Interviewer: What is the target, and what is the binder?

Designer: The target is an ANTAR domain-containing protein from Pseudomonas; ANTAR domains are best known for binding RNA in bacterial gene regulation. The binder is a nanobody, a single antibody domain that mostly makes contact through three loops, CDR1 to CDR3. Structures and binding effects alike are calculated here, and only experiments could confirm them. Residues are numbered sequentially along each chain, not by an antibody scheme.

Target sequence: MSFNSHKKKLLDETEPLSHRASHARSCALLVAQKLGLTRDDVIELVARQTGVDLHKPQSVAELLIALADLEKVRLGQ

Starting binder sequence: QVQLQESGGGTVQPGGSLKLSCSAAPELFSSLSSVGWFRQAPGQEREFVAGIYLMFGRAYYADSVKGRFTISRDNAMNAVYLQMNSVKAEDTAVYYCAAANVYVSRWVPSSFDYWGQGTQVTVSS

Co-folded model of the target and the binder:
Amino acid sequence: MSFNSHKKKLLDETEPLSHRASHARSCALLVAQKLGLTRDDVIELVARQTGVDLHKPQSVAELLIALADLEKVRLGQ
Amino acid sequence: QVQLQESGGGTVQPGGSLKLSCSAAPELFSSLSSVGWFRQAPGQEREFVAGIYLMFGRAYYADSVKGRFTISRDNAMNAVYLQMNSVKAEDTAVYYCAAANVYVSRWVPSSFDYWGQGTQVTVSS
Repeated sequence: MSFNSHKKKLLDETEPLSHRASHARSCALLVAQKLGLTRDDVIELVARQTGVDLHKPQSVAELLIALADLEKVRLGQ
Repeated sequence: QVQLQESGGGTVQPGGSLKLSCSAAPELFSSLSSVGWFRQAPGQEREFVAGIYLMFGRAYYADSVKGRFTISRDNAMNAVYLQMNSVKAEDTAVYYCAAANVYVSRWVPSSFDYWGQGTQVTVSS
């Protein structure tokens, strides 16, 4: 699945938090593949830049913060 | 105003070795995420040589230098190095250090905001 497909599922308010978090981690994996890093490298990068731990997100708000950061990293911004 | 400083250039014989350094003031260096080396021979475009993501130490190389050049970092010295081994005449160029505050997705000059002035490397018999 593409980054945008996972992003769409992450943004789907009918999905439980655990499923939306899984889609956010899949977005991190796709960023990692583009940059030649591991998924956990990108999850660590997101944690350092935003304070959000994608292994243990506490809310949808945290997922949205992480998604915005993943998009900046994905686009080289 | 130049914010990155290259050093270590000079003349080296084919098959020899040379180590280039790229440094910055601590405040700038701490903000950087990507550092790359580019080179430019007379009449040619700048070409990518090697790059590194500072946080992870993940290194990337142009095919023409793989196995001969190594990029590394030294956070204690706020510096990035290019170790050039088994040098060839084709390696003769001005070498530039470049850096960005983001994790670049393409290792091309337009991805980088900070540049050094360049250091000449000459491979000659």

Interviewer: What does the site on the target look like?

Designer: It is a mix of helix and loop. Leu35, Leu37 and Leu45 offer oily surface, with Val73 nearby. Asp41 and Glu44 are acidic, Lys34 and Arg48 are basic, and Gln49 is polar but uncharged. Gly36, Leu37, Thr38, Gly76 and Gln77 lie in loops; the others are in helices.

Interviewer: The first step makes two CDR2 swaps, Phe56Ile and Tyr60His. Is that variant an improvement over the starting design?

Designer: Yes, a predicted improvement, and it becomes the best design so far. The starting design has no reliable modelled placement, so the old contacts can't be read. In the new model, Ile56 rests against the target's Leu37 and Leu45, while His60 only grazes Leu35. An oily side chain suits those leucines, which may help, but the two swaps aren't separated.

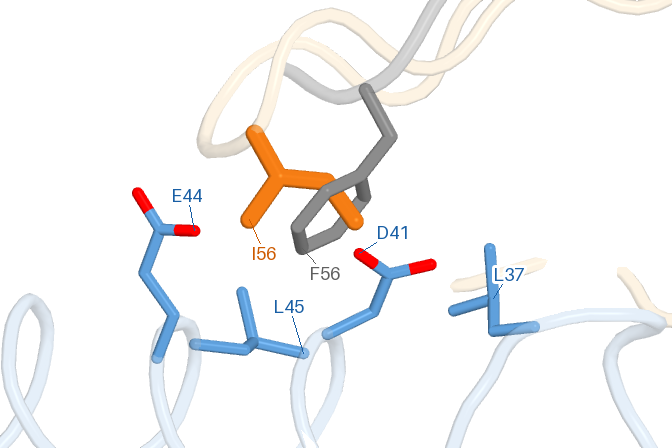
Phe56Ile in close-up, with the old side chain in gray, the new one in orange, and the target's Leu37, Asp41, Glu44 and Leu45 in blue. Dashes in these pictures mark polar contacts in a single prediction; the description keeps to bonds found in a majority of the models.

Interviewer: Next come Arg58Gln in CDR2 and Tyr103Lys in CDR3. Could they weaken the interaction with the target?

Designer: Yes, the prediction is much weaker binding, so the best design so far stays. Before the swaps, Arg58 forms a salt bridge with the target's Asp41 and touches Leu37. Tyr103 lies against Leu35, Leu45 and Val73 and hydrogen-bonds to Gln49. Afterwards the model finds no dependable placement. Gln58 has no charge to offer Asp41, and Lys103 brings charge to an oily area; either could contribute, and the pair doesn't say which matters more.

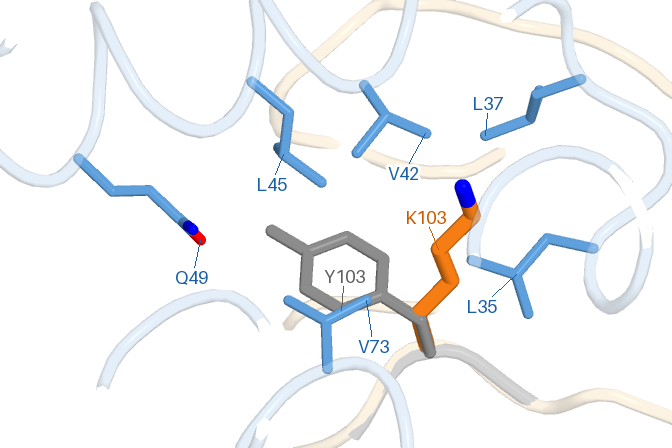
Tyr103Lys laid onto the earlier design's pose, with the target's Leu35, Leu37, Val42, Leu45, Gln49 and Val73.

Interviewer: The next step pairs Met55Arg in CDR2 with Val102Gly in CDR3. What outcome for binding do you anticipate?

Designer: A predicted decline, so neither swap is kept. Met55 starts out against the target's Leu45 and Arg48, and its backbone hydrogen-bonds to Arg48. Val102 touches Gly76. The variant has no trustworthy placement. Arg55 would put positive charge near the positive Arg48, a plausible source of trouble, but Val102Gly also removes a side chain, so the blame can't be assigned.

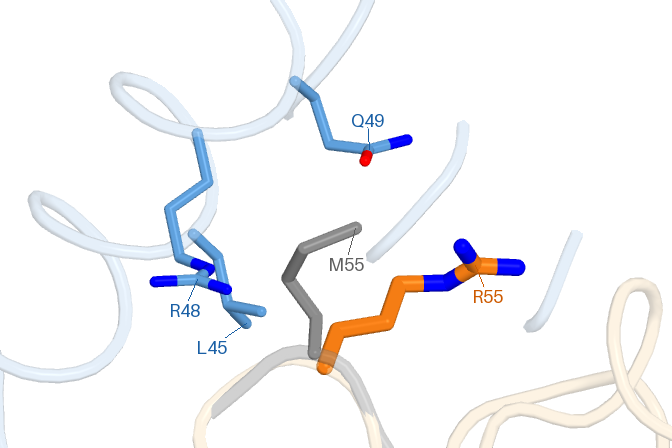
Met55Arg in close-up, with the target's Leu45, Arg48 and Gln49.

Interviewer: Now Met55Glu on its own. Summarise the consequence for binding.

Designer: Much reduced binding, by prediction, and Met55 stays. The same contacts with the target's Leu45 and Arg48 are at stake, and again the model can't settle on a placement. Glu has the opposite charge to Arg48, which sounds favorable, but it also gives up Met's oily contact with Leu45. That loss may dominate in this arrangement.

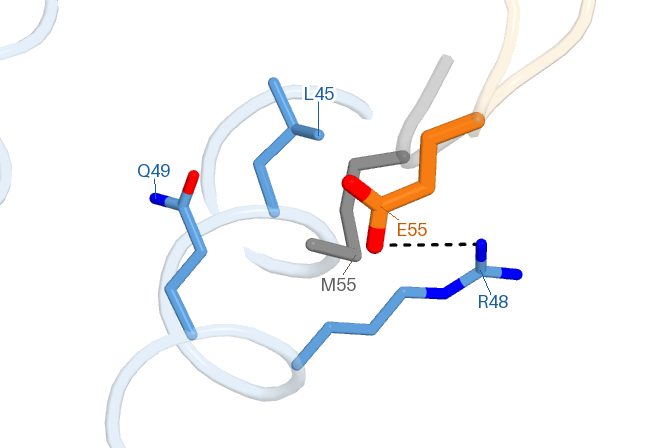
Met55Glu in close-up, with the target's Leu45, Arg48 and Gln49.

Interviewer: The next swap is in CDR1, Ser33Arg. Does it strengthen how the binder holds onto the target?

Designer: Yes, binding is predicted to be stronger, and Arg33 joins the best design so far. Ser33 has no steady contact with the target. Arg33 is long enough to reach the target's Gln49, and two polar side chains are compatible there. The modelled touch is light, though, so it doesn't fully explain the gain.

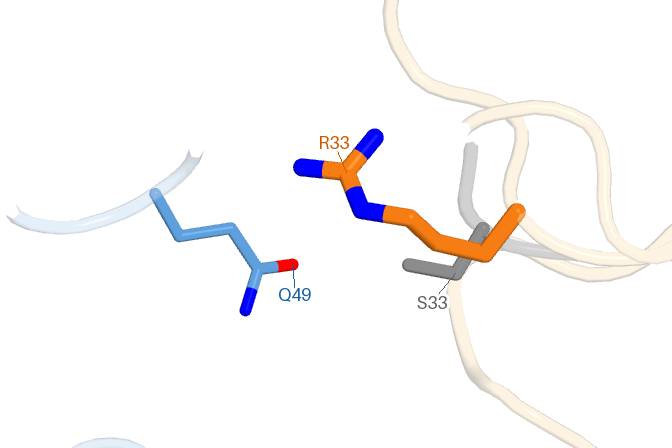
Ser33Arg in close-up, with the target's Gln49.

Interviewer: Back to CDR2, with Ile56Tyr. Can that variant out-bind the best design so far?

Designer: No, it falls far short in the prediction, and Ile56 stays. Ile56 sits among the target's Leu37, Asp41, Glu44 and Leu45. With Tyr56 the placement is no longer dependable. Tyr is much larger and carries a polar hydroxyl, so it may simply not suit the space that Ile fills.

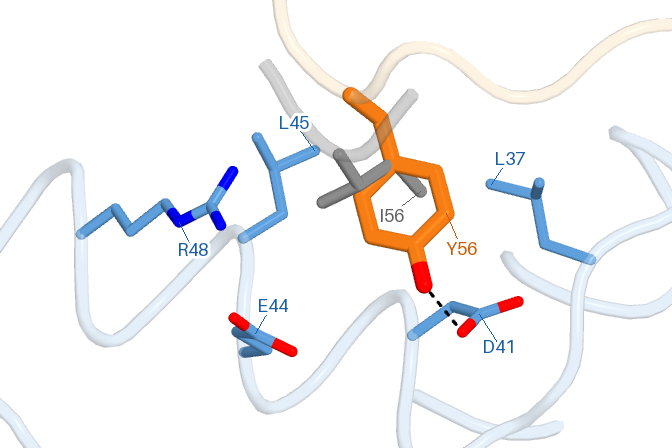
Ile56Tyr in close-up, with the target's Leu37, Asp41, Glu44, Leu45 and Arg48.

Interviewer: Met55Glu gets another try, this time with Arg33 in place. Is it an improvement over the best design so far?

Designer: No, it's predicted to be a large step backward, and Met55 is retained. Met55 now touches the target's Leu45, Arg48 and Gln49 and keeps its backbone hydrogen bond to Arg48. The Glu55 variant again lacks a reliable placement. Adding Arg33 doesn't change the verdict, and losing an oily side chain beside Leu45 remains a reasonable explanation.

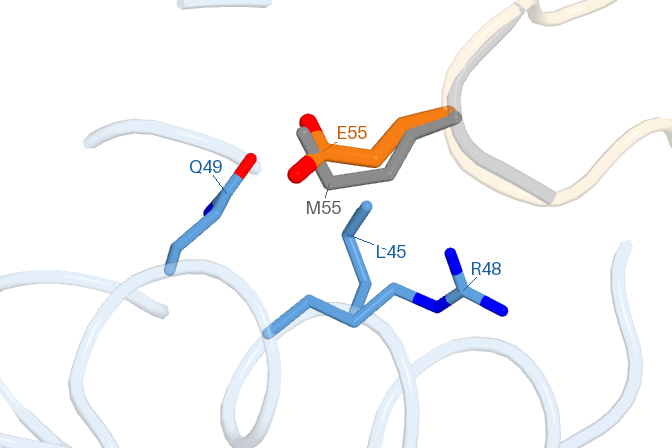
Met55Glu in close-up, with the target's Leu45, Arg48 and Gln49.

Interviewer: The next step combines His60Val in CDR2 with Ser105Thr in CDR3. Could it weaken the interaction?

Designer: Yes, binding is likely much weaker according to the prediction, so both original residues stay. His60 lightly brushes the target's Leu35 and Gly36, and Ser105 rests on Lys34. The variant yields no placement worth reading. These are modest contacts and modest swaps, so the contacts don't explain so large a drop, or show which swap drives it.

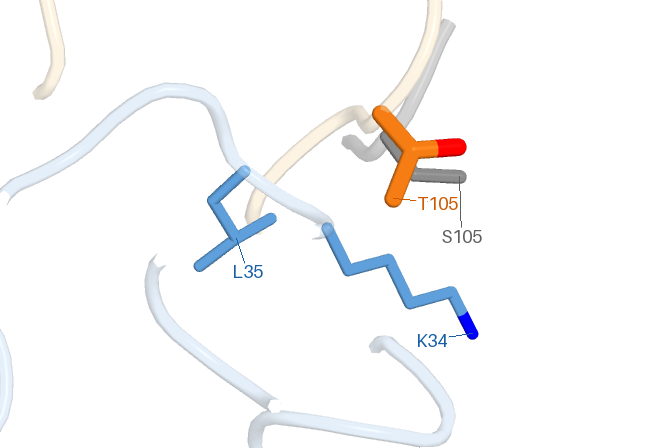
Ser105Thr in close-up, with the target's Lys34 and Leu35.

Interviewer: Now Tyr53Leu in CDR2. What outcome do you anticipate?

Designer: A large predicted decline, and Tyr53 stays. Its side chain hydrogen-bonds to the backbone of the target's Leu35 and also lies against Leu35 and Leu37. With Leu53, confidence in the placement is lost. Leu could still offer oily contact but can't make that side-chain hydrogen bond, which is a likely part of the cost.

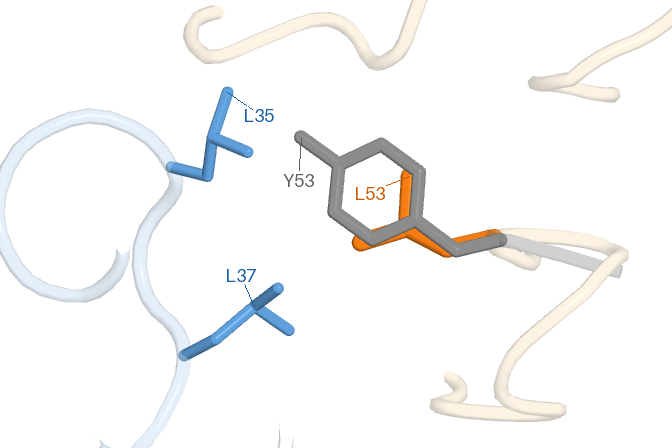
Tyr53Leu in close-up, with the target's Leu35 and Leu37.

Interviewer: Position 56 again, with Ile56His. Summarise the consequence for binding.

Designer: Much reduced binding, as predicted, so Ile56 remains. Ile56 still touches the target's Leu37, Asp41, Glu44 and Leu45, and the His56 variant can't be placed with confidence. His is more polar than Ile, so it is probably a poorer partner for the two leucines.

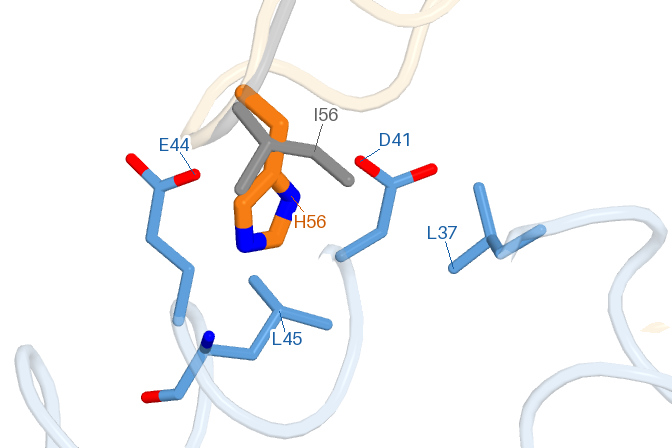
Ile56His laid onto the earlier design's pose, with the target's Leu37, Asp41, Glu44 and Leu45.

Interviewer: In CDR3, the next swap is Tyr103Leu. Does it strengthen the hold on the target?

Designer: Yes, the model expects stronger binding, and Leu103 is carried forward. Tyr103 touches the target's Leu35, Leu45, Gln49 and Val73 and hydrogen-bonds to Gln49. Leu103 keeps only the two leucines, but its backbone now hydrogen-bonds with the backbones of Lys72 and Arg74. The whole pose shifts as well: Arg33 rests more firmly on Gln49 and forms a salt bridge with Asp69, Val102 moves from Gly76 to Lys72, and Tyr53 loses its hydrogen bond to Leu35. A compact oily residue suits the leucines, though the gain may owe as much to the shift.

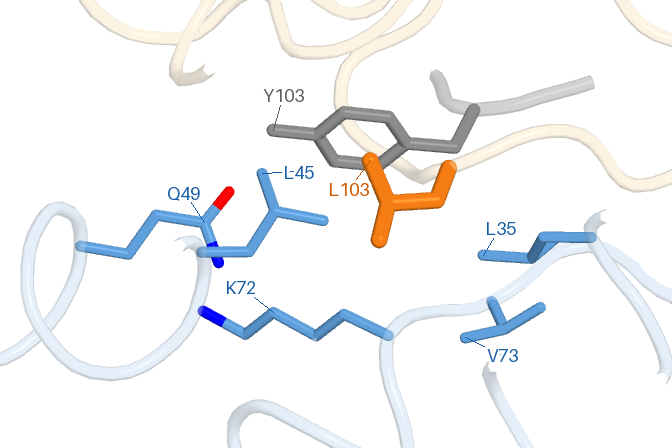
Tyr103Leu in close-up, with the target's Leu35, Leu45, Gln49, Lys72 and Val73.

Interviewer: The next step makes four swaps: Phe29Tyr in CDR1, Met55Glu in CDR2, and Asn101Arg and Val108Thr in CDR3. Can this variant out-bind the best design so far?

Designer: Yes, by prediction it can, and all four are carried forward. Positions 29, 101 and 108 have no steady contact with the target before or after. Met55 touches Arg48 and hydrogen-bonds to it through its backbone; Glu55 loses that bond but touches both Leu45 and Arg48. Elsewhere, Val102 trades Lys72 and Arg74 for Gln77, Ser105 reaches Lys34, and Arg33 loses its salt bridge with Asp69. Glu's charge may suit Arg48 better in the shifted pose, but four swaps together can't prove it.

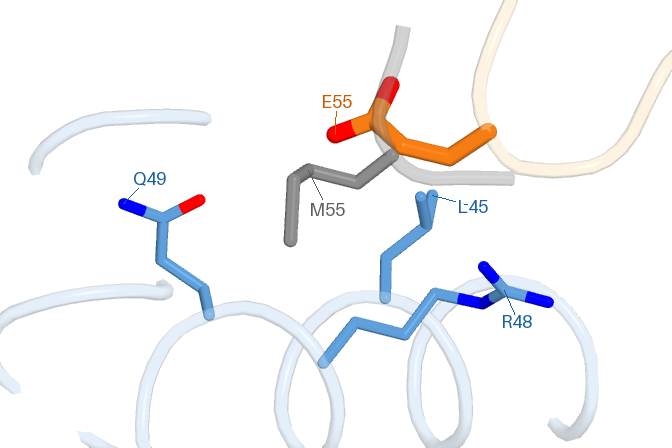
Met55Glu in close-up, with the target's Leu45, Arg48 and Gln49.

Interviewer: Now two neighbors in CDR2, Tyr53Leu and Leu54Pro. Is that an improvement over the best design so far?

Designer: Yes, a predicted improvement, and both swaps are kept. In this pose Tyr53 touches only the target's Leu37, and Leu53 keeps that contact, oily against oily. Neither Leu54 nor Pro54 has a steady contact. Around them, Glu55 regains a backbone hydrogen bond to Arg48 and Leu103 touches Leu45, while Ile56 lets go of Leu37. Proline stiffens a chain, which might help hold the loop, but nothing here isolates its share.

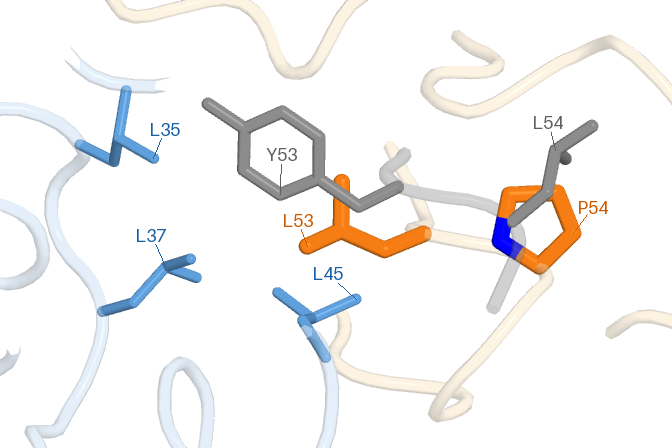
Tyr53Leu and Leu54Pro in close-up, with the target's Leu35, Leu37 and Leu45.

Interviewer: Ser105Tyr in CDR3 comes next. Could it weaken the interaction?

Designer: Yes, it likely does, according to the prediction, so Ser105 stays. Ser105 only skims the target's Lys34 and Leu35. Tyr105 makes more contact, touching Lys34, Leu35 and Gly76, and its side chain hydrogen-bonds to the backbones of Val73, Arg74 and Gly76. Those contacts don't explain the decline. They do show that more contact isn't automatically better.

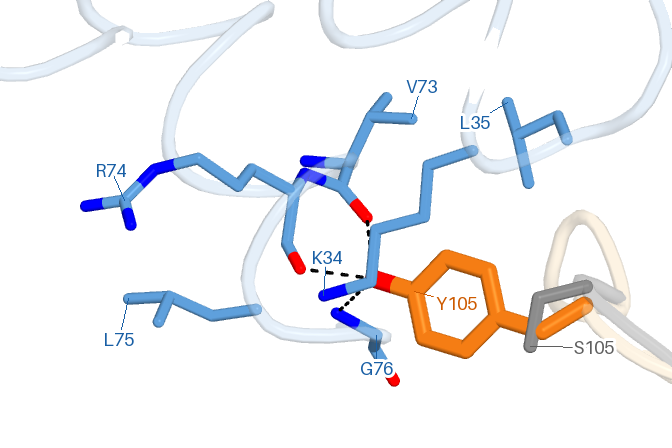
Ser105Tyr in close-up, with the target's Lys34, Leu35, Val73, Arg74, Leu75 and Gly76.

Interviewer: Ile56Thr is the next swap in CDR2. What do you anticipate for binding?

Designer: A large predicted decline, and Ile56 holds its place. It touches the target's Asp41, Glu44 and Leu45, and with Thr56 the placement becomes unreliable. Thr is close to Ile in shape but smaller and more polar, so the likely loss is oily contact with Leu45.

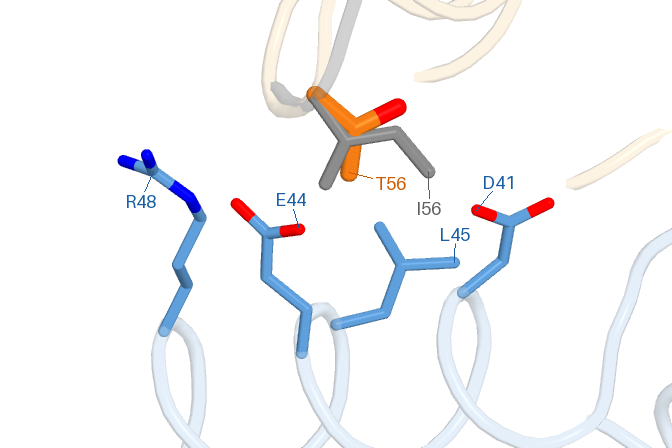
Ile56Thr laid onto the earlier design's pose, with the target's Asp41, Glu44, Leu45 and Arg48.

Interviewer: Another four-swap step: Arg33Lys in CDR1, Leu53Asn in CDR2, and Leu103Phe and Ser105Thr in CDR3. Summarise the consequence for binding.

Designer: Much reduced predicted binding, and none of the four is kept. Lys33 makes only faint contact with the target's Gln49, Gly76 and Gln77, and Asn53 barely meets Leu37. Phe103 keeps Leu35 and Leu45, trades Val73 for Gly76 and Gln77, and gains a backbone hydrogen bond with Gly76. Thr105 touches Lys34, and Ile56 recovers Leu37. Glu55, though, loses its hydrogen bonds to Arg48 and Gln49, and Val102 loses Gln77. Polar Asn is a poor match for Leu37, but no single swap can be blamed.

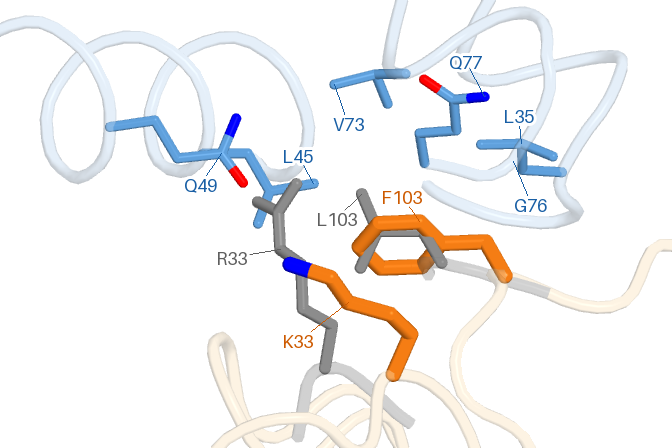
Leu103Phe and Arg33Lys in close-up, with the target's Leu35, Leu45, Gln49, Val73, Gly76 and Gln77.

Interviewer: Now Arg58Tyr in CDR2. Does it strengthen the hold on the target?

Designer: No, binding is predicted to get much weaker, so Arg58 stays. Arg58 forms a salt bridge with the target's Asp41. Tyr58 carries no positive charge to replace it, and the model loses its confident placement. Losing that charge pair is the most direct explanation.

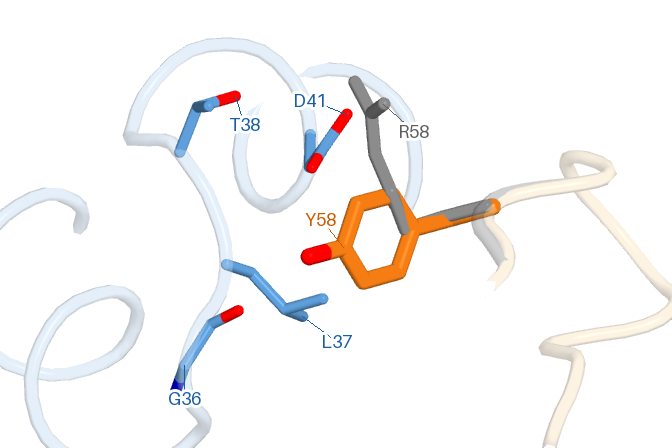
Arg58Tyr laid onto the earlier design's pose, with the target's Gly36, Leu37, Thr38 and Asp41.

Interviewer: The next step pairs Ile56Gly in CDR2 with Ser105Tyr in CDR3. Can it out-bind the best design so far?

Designer: No, the prediction puts it far behind, and both swaps are dropped. Ile56 touches the target's Asp41, Glu44 and Leu45, whereas Gly has no side chain to do so. No reliable placement remains. Ser105Tyr alone costs less and keeps a readable pose, so Ile56Gly probably accounts for much of the extra damage.

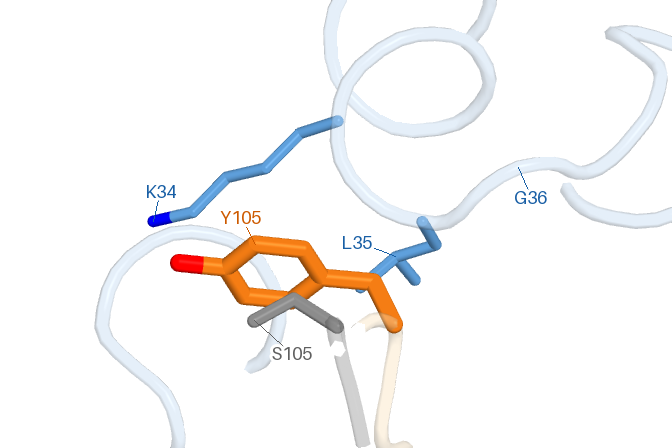
Ser105Tyr laid onto the earlier design's pose, with the target's Lys34, Leu35 and Gly36.

Interviewer: Which design is the overall best?

Designer: The one from the step that pairs Tyr53Leu with Leu54Pro. It is predicted to bind far better than the starting design, with a confident modelled interface.

Final binder sequence: QVQLQESGGGTVQPGGSLKLSCSAAPELYSSLRSVGWFRQAPGQEREFVAGILPEIGRAHYADSVKGRFTISRDNAMNAVYLQMNSVKAEDTAVYYCAAARVLVSRWTPSSFDYWGQGTQVTVSS

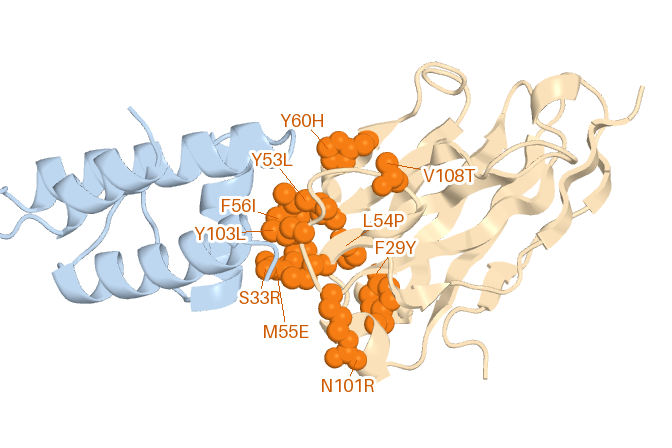
The whole final complex, with the target in pale blue, the binder in pale orange, and side chains that differ from the start as orange spheres.

Interviewer: So what does this target want from a binder?

Designer: The predictions favor an oily, mid-sized side chain at position 56, against the target's Leu45 and between Asp41 and Glu44. Ile is the best found; Tyr, His and Thr each fail alone, and Gly fails in a pair. At 58 they favor a positive charge for Asp41: Tyr fails alone, and Gln fails alongside another swap.

At 103, Leu suits Leu35, Leu45 and Val73. Lys and Phe appear only in losing combinations, so the case against them is softer. At 102, Val touches Gly76 and Gln77, and Gly is doubtful for the same reason.

Positions 53 and 55 depend on the pose. Leu53 against Leu37 and Glu55 beside Leu45, Arg48 and Gln49 belong to the final design, yet both swaps lose badly before the pose shifts. Arg33 is favored near Gln49, with Lys untested alone. At 105, small Ser is the safer choice, since Tyr adds contacts and still loses.

The broader advice is to match oil with oil and charge with opposite charge, to avoid polar replacements at 56, and to retest a rejected swap once the pose has moved.